# Interface mutations in a minibinder against a DUF6884 domain-containing protein

Target, a DUF6884 domain-containing protein from Bacillaceae (possibly one domain of it): MYVKQLSVIPCGIKKIWDKQPELGPVPAGEAYIGTFHRLCQNYAEMFTDQWVVLSAKHGFLFKEDIVDRNYDVTFNQKNKEIISYDHLREQVKEKGLAQFDELIVLTGKKYKIVINESFDDSMPRSFPLLQCKGIGYMQQLLKKAVEEGKPLTKENL

Starting minibinder, 94 residues: FTKEEGLDIMSDFGLSKEESSKYLERLFGEYSEEILVLSVFSLDADEFEELVRLLKKHPDDAKKIADFIEKEIKEDDSEEAKKLREVLKKFRNQ

In silico complex, binder last:
Amino acid sequence: MYVKQLSVIPCGIKKIWDKQPELGPVPAGEAYIGTFHRLCQNYAEMFTDQWVVLSAKHGFLFKEDIVDRNYDVTFNQKNKEIISYDHLREQVKEKGLAQFDELIVLTGKKYKIVINESFDDSMPRSFPLLQCKGIGYMQQLLKKAVEEGKPLTKENL
Amino acid sequence: FTKEEGLDIMSDFGLSKEESSKYLERLFGEYSEEILVLSVFSLDADEFEELVRLLKKHPDDAKKIADFIEKEIKEDDSEEAKKLREVLKKFRNQ
């Protein structure tokens, strides 16, 4: 049976306007240019049916959703610009994110609470990168999965 | 992972290789390379992002940077985390 997977990937701090400060609005799929983000994007494209970026400022973004300008907001800050859990729940409903069969979350451990607040407890989810102790291991795992054409499951690990 | 690979990761989070090397050497001296490499293996993506943010905002405050790293690895029993705690202790005691 076909399982429809939604992946959630992190933005990263490095954005296209850091290199092209005069560029105007762009799709979210083009806004985030860090290596870890791109590794997550490559994994998501190869192994899952759809992906969204989770932005601390904008919430969930499909790759075609427009980001107007540069920003510096993360969940690790005390910042009133951080999107509320109520707004994240509204986005899940409005964008149809709960219609997928499971979530594949390619983030670090601090995002786990954000995902758990955004989606109902009954929505299946996995955090395959949390087995890694550090960013170096996280990147190696993503690279290997894409290179070998094998998704990050317990059987492949 | 090498020092160069660690500096590449720092650059991906928005602090150039040149700035990263300069700030880490100024802050940690002879311990700078070991702290960088062990941090790559002890801090996940979110924690490493915050490390880079702190380095950019507080490039002369070794205590703040060391305190952050120690807090994030407090409950980590891995060999890399143990070594990192030992290196930071040596740094503080010099």

The site comprised a hydrophobic patch around target Ile135, a basic stretch at target Gly108–Tyr111, and flanking surfaces around target Ile13, Thr35 and Asn76. All structures and binding outcomes described here were predicted by computation, and none was measured in an assay.

Each mutant was built on, and compared with, the best design so far. Its mutations were carried forward only where stated. Residues belong to the binder unless assigned to the target.

## Helix 4 and its neighbours

The first mutant combined p.Asp46His and p.Ser78Glu. Asp46 had rested against target Gly108 and Tyr111, its backbone hydrogen-bonded to target Asn76; Ser78 had no lasting contact. The pair impaired predicted binding. His46 only grazed target Lys110, and Asp44 and Glu47 lost their bonds to target Lys109. Glu78 reached target Lys133, which apparently did not offset these losses.

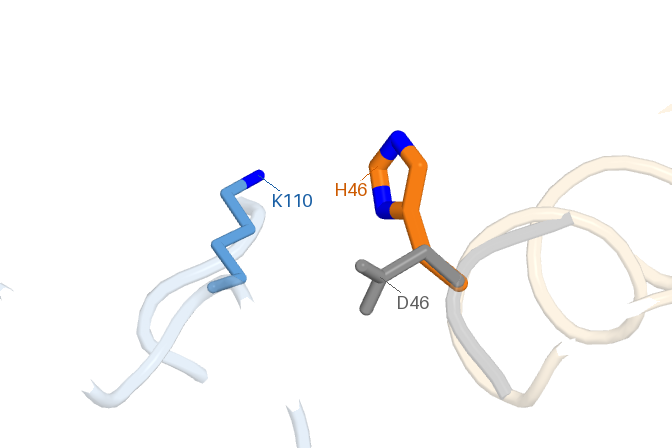
p.Asp46His near target Lys110, with the old binder overlaid on the new pose (old side chain gray, new orange, target blue). Each close-up shows one of several predicted models, with close polar atoms joined by dashes; only those that persist from model to model count as bonds in the text.

Mutations p.Glu49Lys and p.Glu72Ser replaced a residue lying against target Ile13 and one salt-bridged to target Lys110, respectively. Predicted affinity stood below that of the best design so far. Lys49 kept its packing, but Ser72 made no stable contact. The missing salt bridge and reduced negative charge may have suited this lysine-rich site poorly.

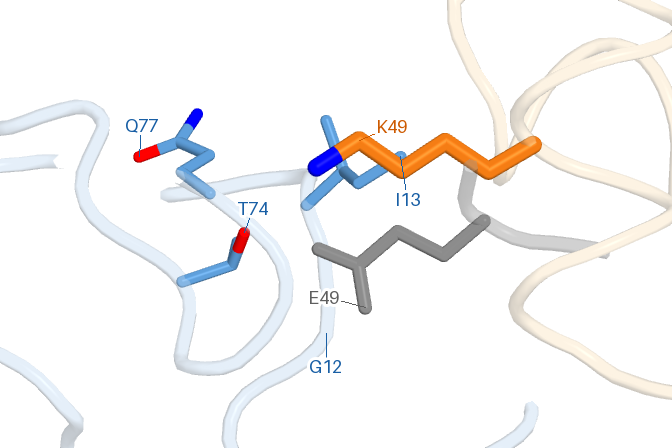
p.Glu49Lys with target Gly12, Ile13, Thr74 and Gln77.

The next mutant carried p.Ser11Asp, p.Asp12Thr, p.Asp46Asn and p.Arg53Tyr. On the target, the original residues had respectively brushed Lys14, hydrogen-bonded to Thr35, lain against Gly108 and Tyr111, and formed a salt bridge with Asp72. The computed outcome was a loss. Asn46 retained its packing, but Thr12 lacked the hydrogen bond, and Tyr53 exchanged the salt bridge for a hydrogen bond and packing. Weaker polar pairing was a possible cause.

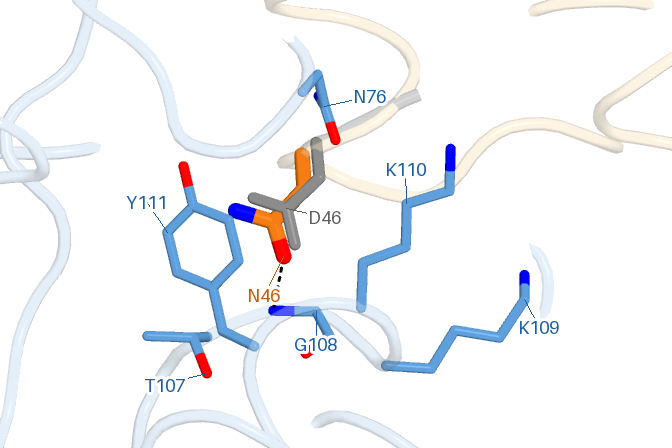
p.Asp46Asn with target Asn76 and Thr107–Tyr111.

Mutations p.Leu43Gly and p.Ala45Ile altered the entry to helix 4, where Leu43 shared a backbone hydrogen bond with target Ile135 and Ala45 met target Phe36 and Met138. Their consequence for modelled complex formation was a loss. Gly43 kept the backbone bond, while Ile45 touched target Phe36 and Ile135, and Asp46 left target Gly108. Added flexibility or bulk may have shifted the helix.

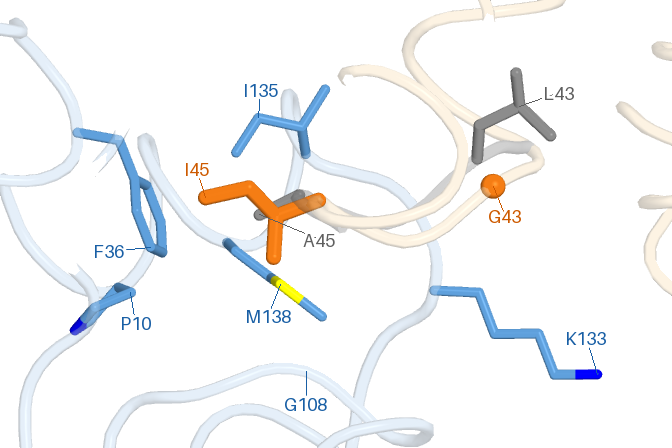
p.Leu43Gly and p.Ala45Ile with target Phe36, Gly108, Ile135 and Met138.

## Helices 1 and 3 at the hydrophobic patch

Before p.Ile9Phe and p.Arg53His, Ile9 had touched only target Ile135, and Arg53 had paired with target Asp72. Together the mutations greatly improved predicted binding, and both were carried forward. Phe9 spread across target Ile135, Gly136 and Gln139, while His53 lay against target Gln77. Asp12, Asp46 and Glu49 gained hydrogen bonds, although Phe1 lost its contacts. The aromatic ring plausibly covered the patch more fully, but neither mutation was tested alone.

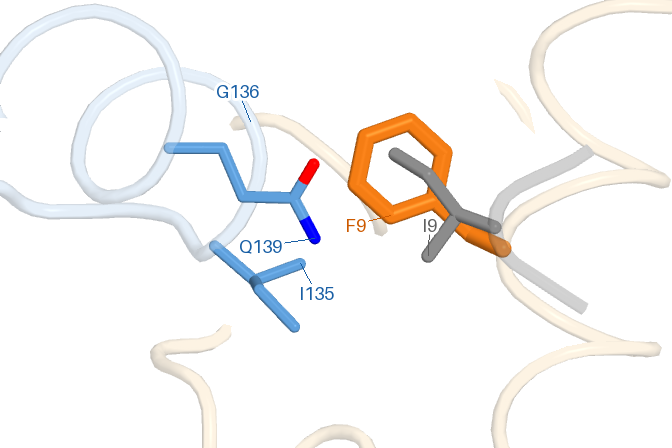
p.Ile9Phe with target Ile135, Gly136 and Gln139.

In helix 3, p.Phe41Asn and p.Ser42Val replaced a ring resting on target Gly136 and Tyr137 and a serine skimming target Lys133 and Gly134. Computed affinity fell far below that of the best design so far. Asn41 formed a backbone bond with target Gly134 but no longer covered target Gly136, and Asp12 lost its bonds to the target backbone. Removing the ring probably contributed, as might valine's low helix propensity.

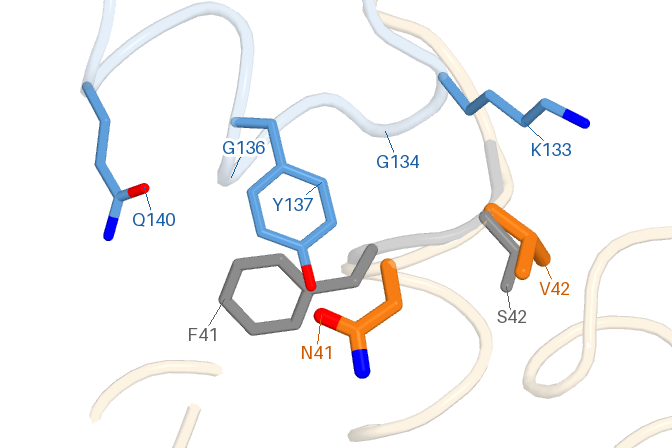
p.Phe41Asn and p.Ser42Val with target Lys133, Gly134, Gly136 and Tyr137.

The reversions p.Phe9Ile and p.His53Arg were combined with p.Leu55Ile and p.Glu80Gly. Phe9 had covered the patch, His53 had met target Gln77, and Glu80 had hydrogen-bonded to target Tyr137; Leu55 had no regular partner. The predicted outcome was a large loss. Arg53 regained its salt bridge, but Ile9 missed target Gly136, Gly80 made no stable contact, and Asp46 and Glu49 lost their bonds to target Tyr111. Several of these changes probably added up.

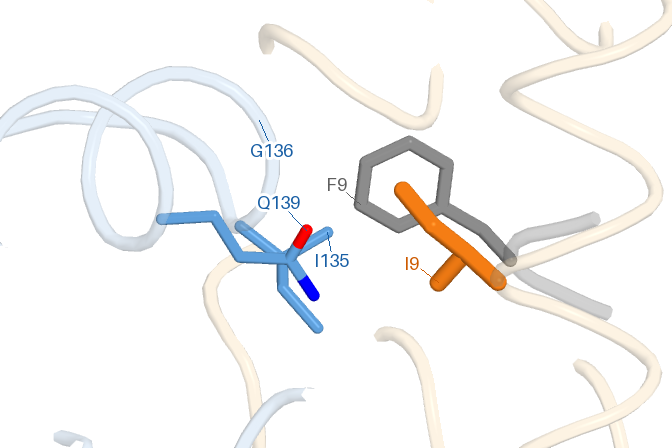
p.Phe9Ile with target Ile135, Gly136 and Gln139.

Another mutant combined p.Phe1Met, p.Asp12Glu, p.Ser42Leu and p.Leu43Phe. Asp12 had bonded to the backbone of target Thr35 and Phe36, and Leu43 to that of target Lys133 and Ile135; Phe1 and Ser42 made little or no contact. Modelled complex formation suffered greatly. No reliable binding arrangement emerged, so contacts could not explain the result.

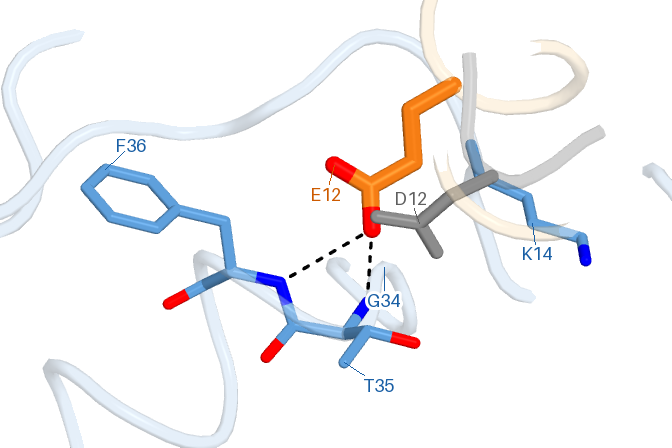
p.Asp12Glu with target Lys14, Gly34, Thr35 and Phe36.

## Around the target's lysines and Tyr137

Mutations p.Asp46Leu and p.Phe68Tyr faced the basic stretch. Asp46 had hydrogen-bonded to the backbone of target Gly108, Lys110 and Tyr111, whereas Phe68 only brushed target Lys110. The pair severely impaired predicted binding. Leu46 lay against target Asn76 and Tyr111, and Tyr68 bonded to target Asn76. The likely problem was that a leucine side chain cannot accept hydrogen bonds from the backbone amides exposed at the start of a target helix.

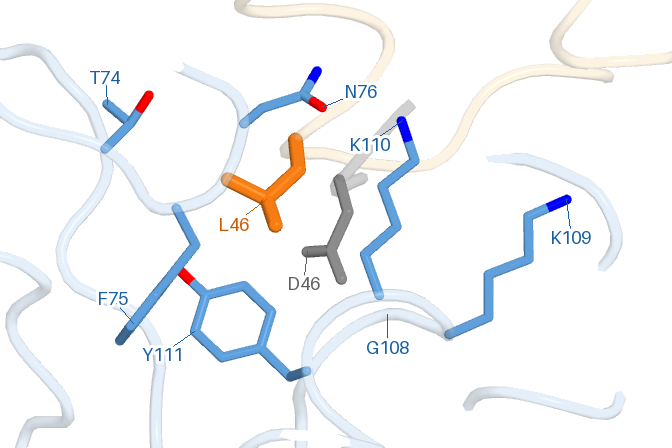
p.Asp46Leu with target Asn76 and Gly108–Tyr111.

Next came p.Phe1Met, p.Phe41Tyr, p.Lys63Gln and p.Asp76Asn. Phe41 had covered target Gly136 and Tyr137, Asp76 had leaned on target Lys133, and the other two had no persistent contacts. Predicted affinity stood above that of the best design so far, and all four were carried forward. Tyr41 preserved the ring contacts. Binder Asn76 hydrogen-bonded to the backbone of target Lys133, which also gained a salt bridge from Asp77 and packing from Ser78. Closer engagement of this loop was a plausible cause, though no mutation was isolated.

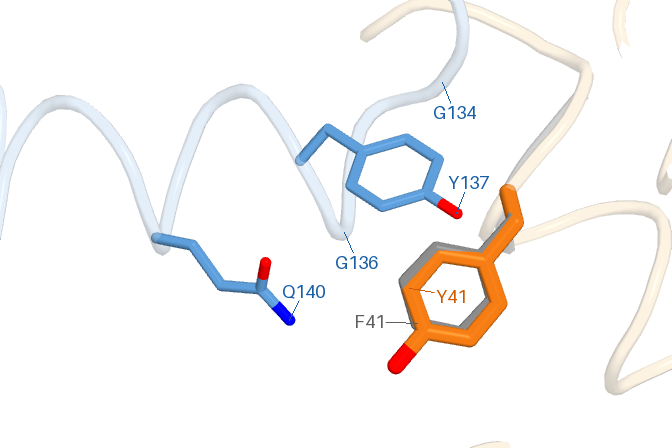
p.Phe41Tyr with target Gly134, Gly136, Tyr137 and Gln140.

The following mutant carried p.Phe13Met, p.Tyr41Ser, p.Leu43Met and p.Glu80Trp. The old residues' target partners were, respectively, Ile13 and Ile135; Gly136 and Tyr137; the Ile135 backbone; and Tyr137. The computed outcome was weaker engagement. Met43 and Trp80 maintained their predecessors' contacts, whereas Met13 and Ser41 scarcely reached the target, suggesting that the lost aromatic packing mattered.

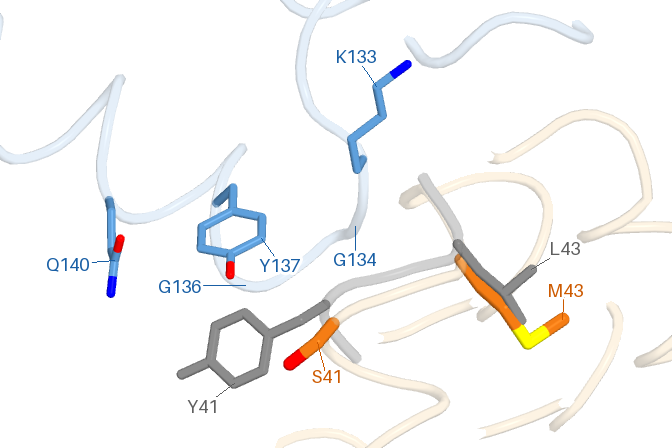
p.Tyr41Ser and p.Leu43Met with target Lys133, Gly134, Gly136 and Tyr137.

Mutations p.Asp12Leu, p.Phe48His, p.Asn76Asp and p.Glu80Ile were introduced together. Phe48 had touched target Ile135, while hydrogen bonds had linked Asp12 to target Thr35 and Phe36, binder Asn76 to target Lys133, and Glu80 to target Tyr137. The consequence for modelled binding was a large loss. All those bonds disappeared, Leu12 met target Ile13 instead, and Phe13 lost its packing, although His48 stayed on target Ile135. Without its polar anchor, helix 1 may have slipped.

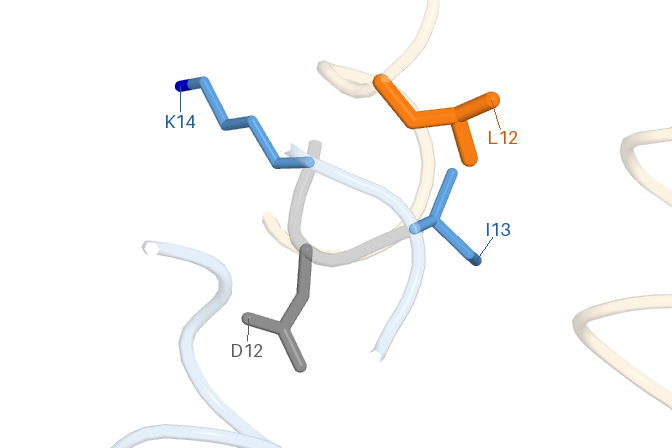
p.Asp12Leu near target Ile13 and Lys14, with the old binder overlaid on the new pose.

## The hydrophobic patch and its polar surroundings

Before p.Phe9Leu and p.Ser42Ala, Phe9 had spanned target Ile135, Gly136 and Gln139, while Ser42 had skimmed target Lys133 and Gly134. The mutations weakened predicted binding. Ala42 made the same light contacts as serine, but Leu9 reached only target Ile135, suggesting that hydrophobicity alone could not replace the broad ring.

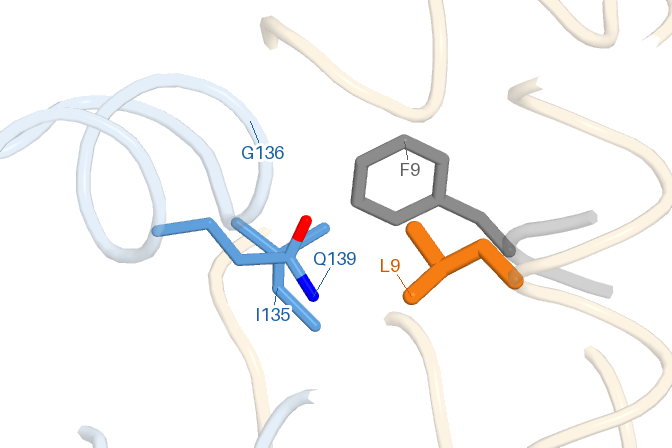
p.Phe9Leu with target Ile135, Gly136 and Gln139.

Mutation p.Phe9Leu was also combined with p.Tyr41Glu, p.Asp46Glu and p.Asn76Asp. Both rings had touched target Gly136, Asp46 had bonded along the backbone of target Gly108–Tyr111, and binder Asn76 to that of target Lys133. Expected affinity lay far below that of the best design so far. Neither Leu9 nor Glu41 covered target Gly136, and within the basic stretch Glu46 bonded only to target Gly108, perhaps because it was too long. Asp76 did form a salt bridge with target Lys133.

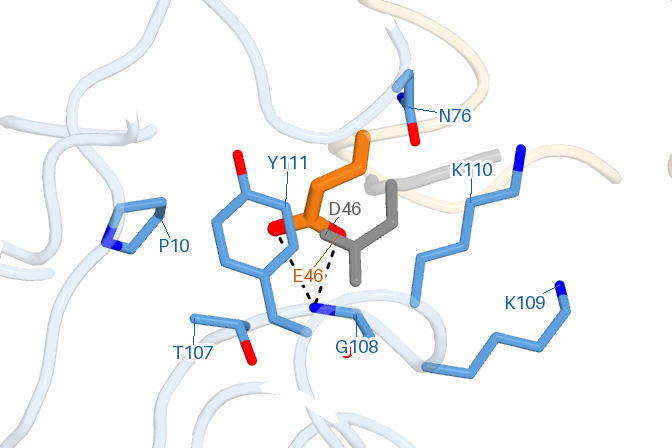
p.Asp46Glu with target Asn76 and Thr107–Tyr111.

Mutations p.Phe9Asn and p.Glu72Ala replaced the ring over target Ile135 and a carboxylate paired with target Lys110. The predicted result was a loss. Asn9 hydrogen-bonded to target Gln139 but left the patch, and Ala72 had no lasting contact. The new bond seemingly could not compensate for the missing packing and salt bridge.

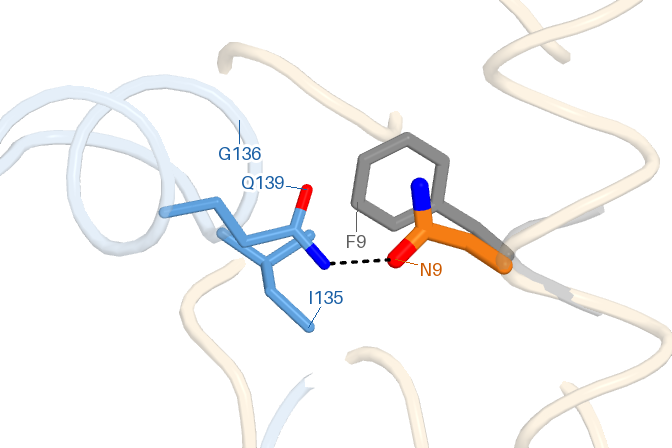
p.Phe9Asn with target Ile135, Gly136 and Gln139.

A further mutant carried p.Tyr41Glu, p.Glu49Asp, p.His53Arg and p.Glu80Gln. Tyr41 and Glu80 had both engaged target Tyr137, Glu49 had reached target Ile13, Asn76 and Tyr111, and His53 had touched target Gln77. Modelled complex formation declined. Asp49 turned to target Gly12 and Ile13, and Arg53 paired with target Asp72. However, Glu41 and Gln80 both left target Tyr137, and Asp12 lost its bonds to the target backbone, which probably outweighed the new contacts.

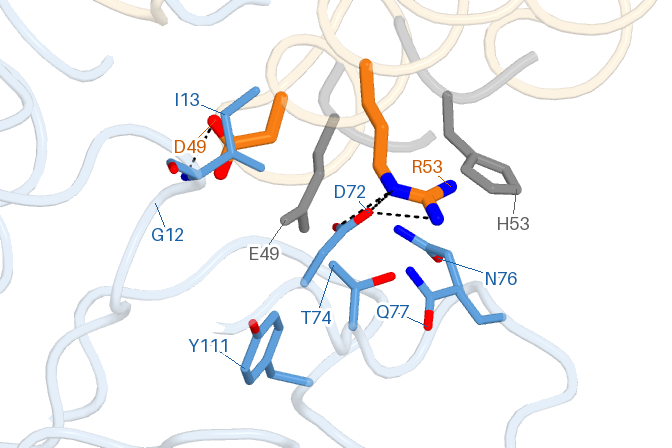
p.Glu49Asp and p.His53Arg with target Ile13, Asp72, Asn76, Gln77 and Tyr111.

Mutations p.Asp12Asn and p.Asp46Thr replaced the carboxylates bonded to the backbone of target Thr35–Phe36 and Gly108–Tyr111. They impaired computed binding. Asn12 still hydrogen-bonded to target Thr35 and Thr46 still touched target Tyr111, but neither bonded to those backbone segments. Neutral polar groups appeared to be inadequate substitutes at one or both positions.

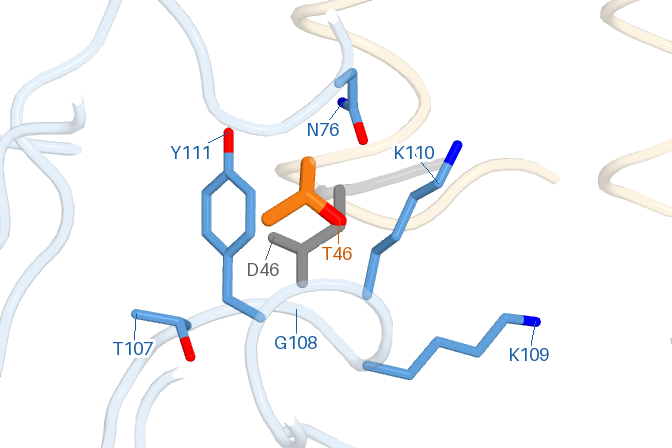
p.Asp46Thr with target Asn76 and Thr107–Tyr111.

Mutations p.Phe9Ile and p.Glu72Gln again changed the ring on the hydrophobic patch and a salt-bridge partner of target Lys110. Predicted affinity stood below that of the best design so far. Ile9 touched target Ile135 and Gln139 but missed target Gly136, and Gln72 found no stable partner. Reduced coverage, lost charge or both could have been responsible.

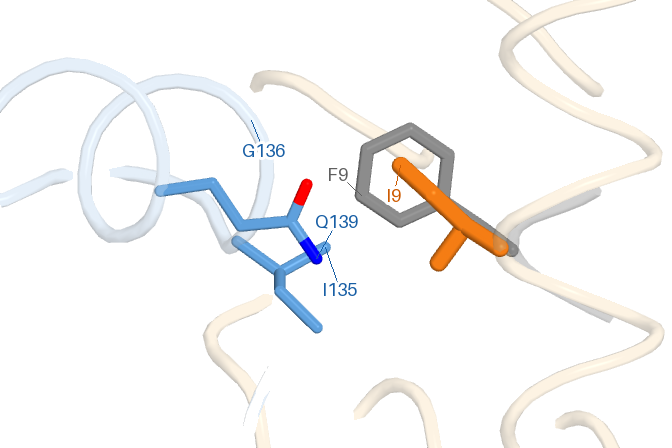
p.Phe9Ile beside target Ile135, Gly136 and Gln139.

## The whole interface

The best design overall carried p.Phe1Met, p.Ile9Phe, p.Phe41Tyr, p.Arg53His, p.Lys63Gln and p.Asp76Asn. It was predicted to bind far better than the starting design, with a confidently modelled interface.

Final sequence: MTKEEGLDFMSDFGLSKEESSKYLERLFGEYSEEILVLSVYSLDADEFEELVHLLKKHPDDAQKIADFIEKEIKENDSEEAKKLREVLKKFRNQ

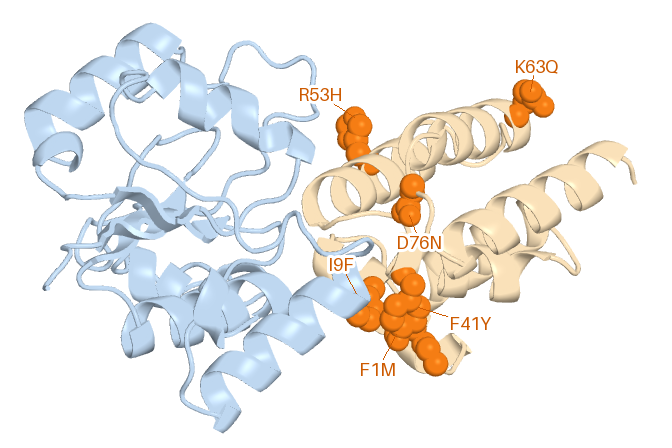
The final complex, with the target pale blue, the binder pale orange and side chains differing from the start as orange spheres.

Because every mutant combined mutations, preferences at individual positions remained inferences. The predictions favored aromatic coverage of target Ile135–Tyr137 by Phe9, Phe13, Phe48 and tyrosine or phenylalanine at position 41. A small Ala45 and backbone hydrogen bonds from Val40 and Leu43 completed this core.

Around it, they favored aspartate at positions 12 and 46, where a short carboxylate could engage the target backbone. The favored design also placed Asp44, Glu47, Glu50 and Glu72 opposite target Lys109 and Lys110, binder Asn76 and Asp77 beside target Lys133, His53 against target Gln77, and Glu80 against target Tyr137.

The changes to avoid, on these predictions, were replacing the core rings with aliphatic or small polar side chains, lengthening or neutralizing either anchoring aspartate, and removing the charge of Glu72.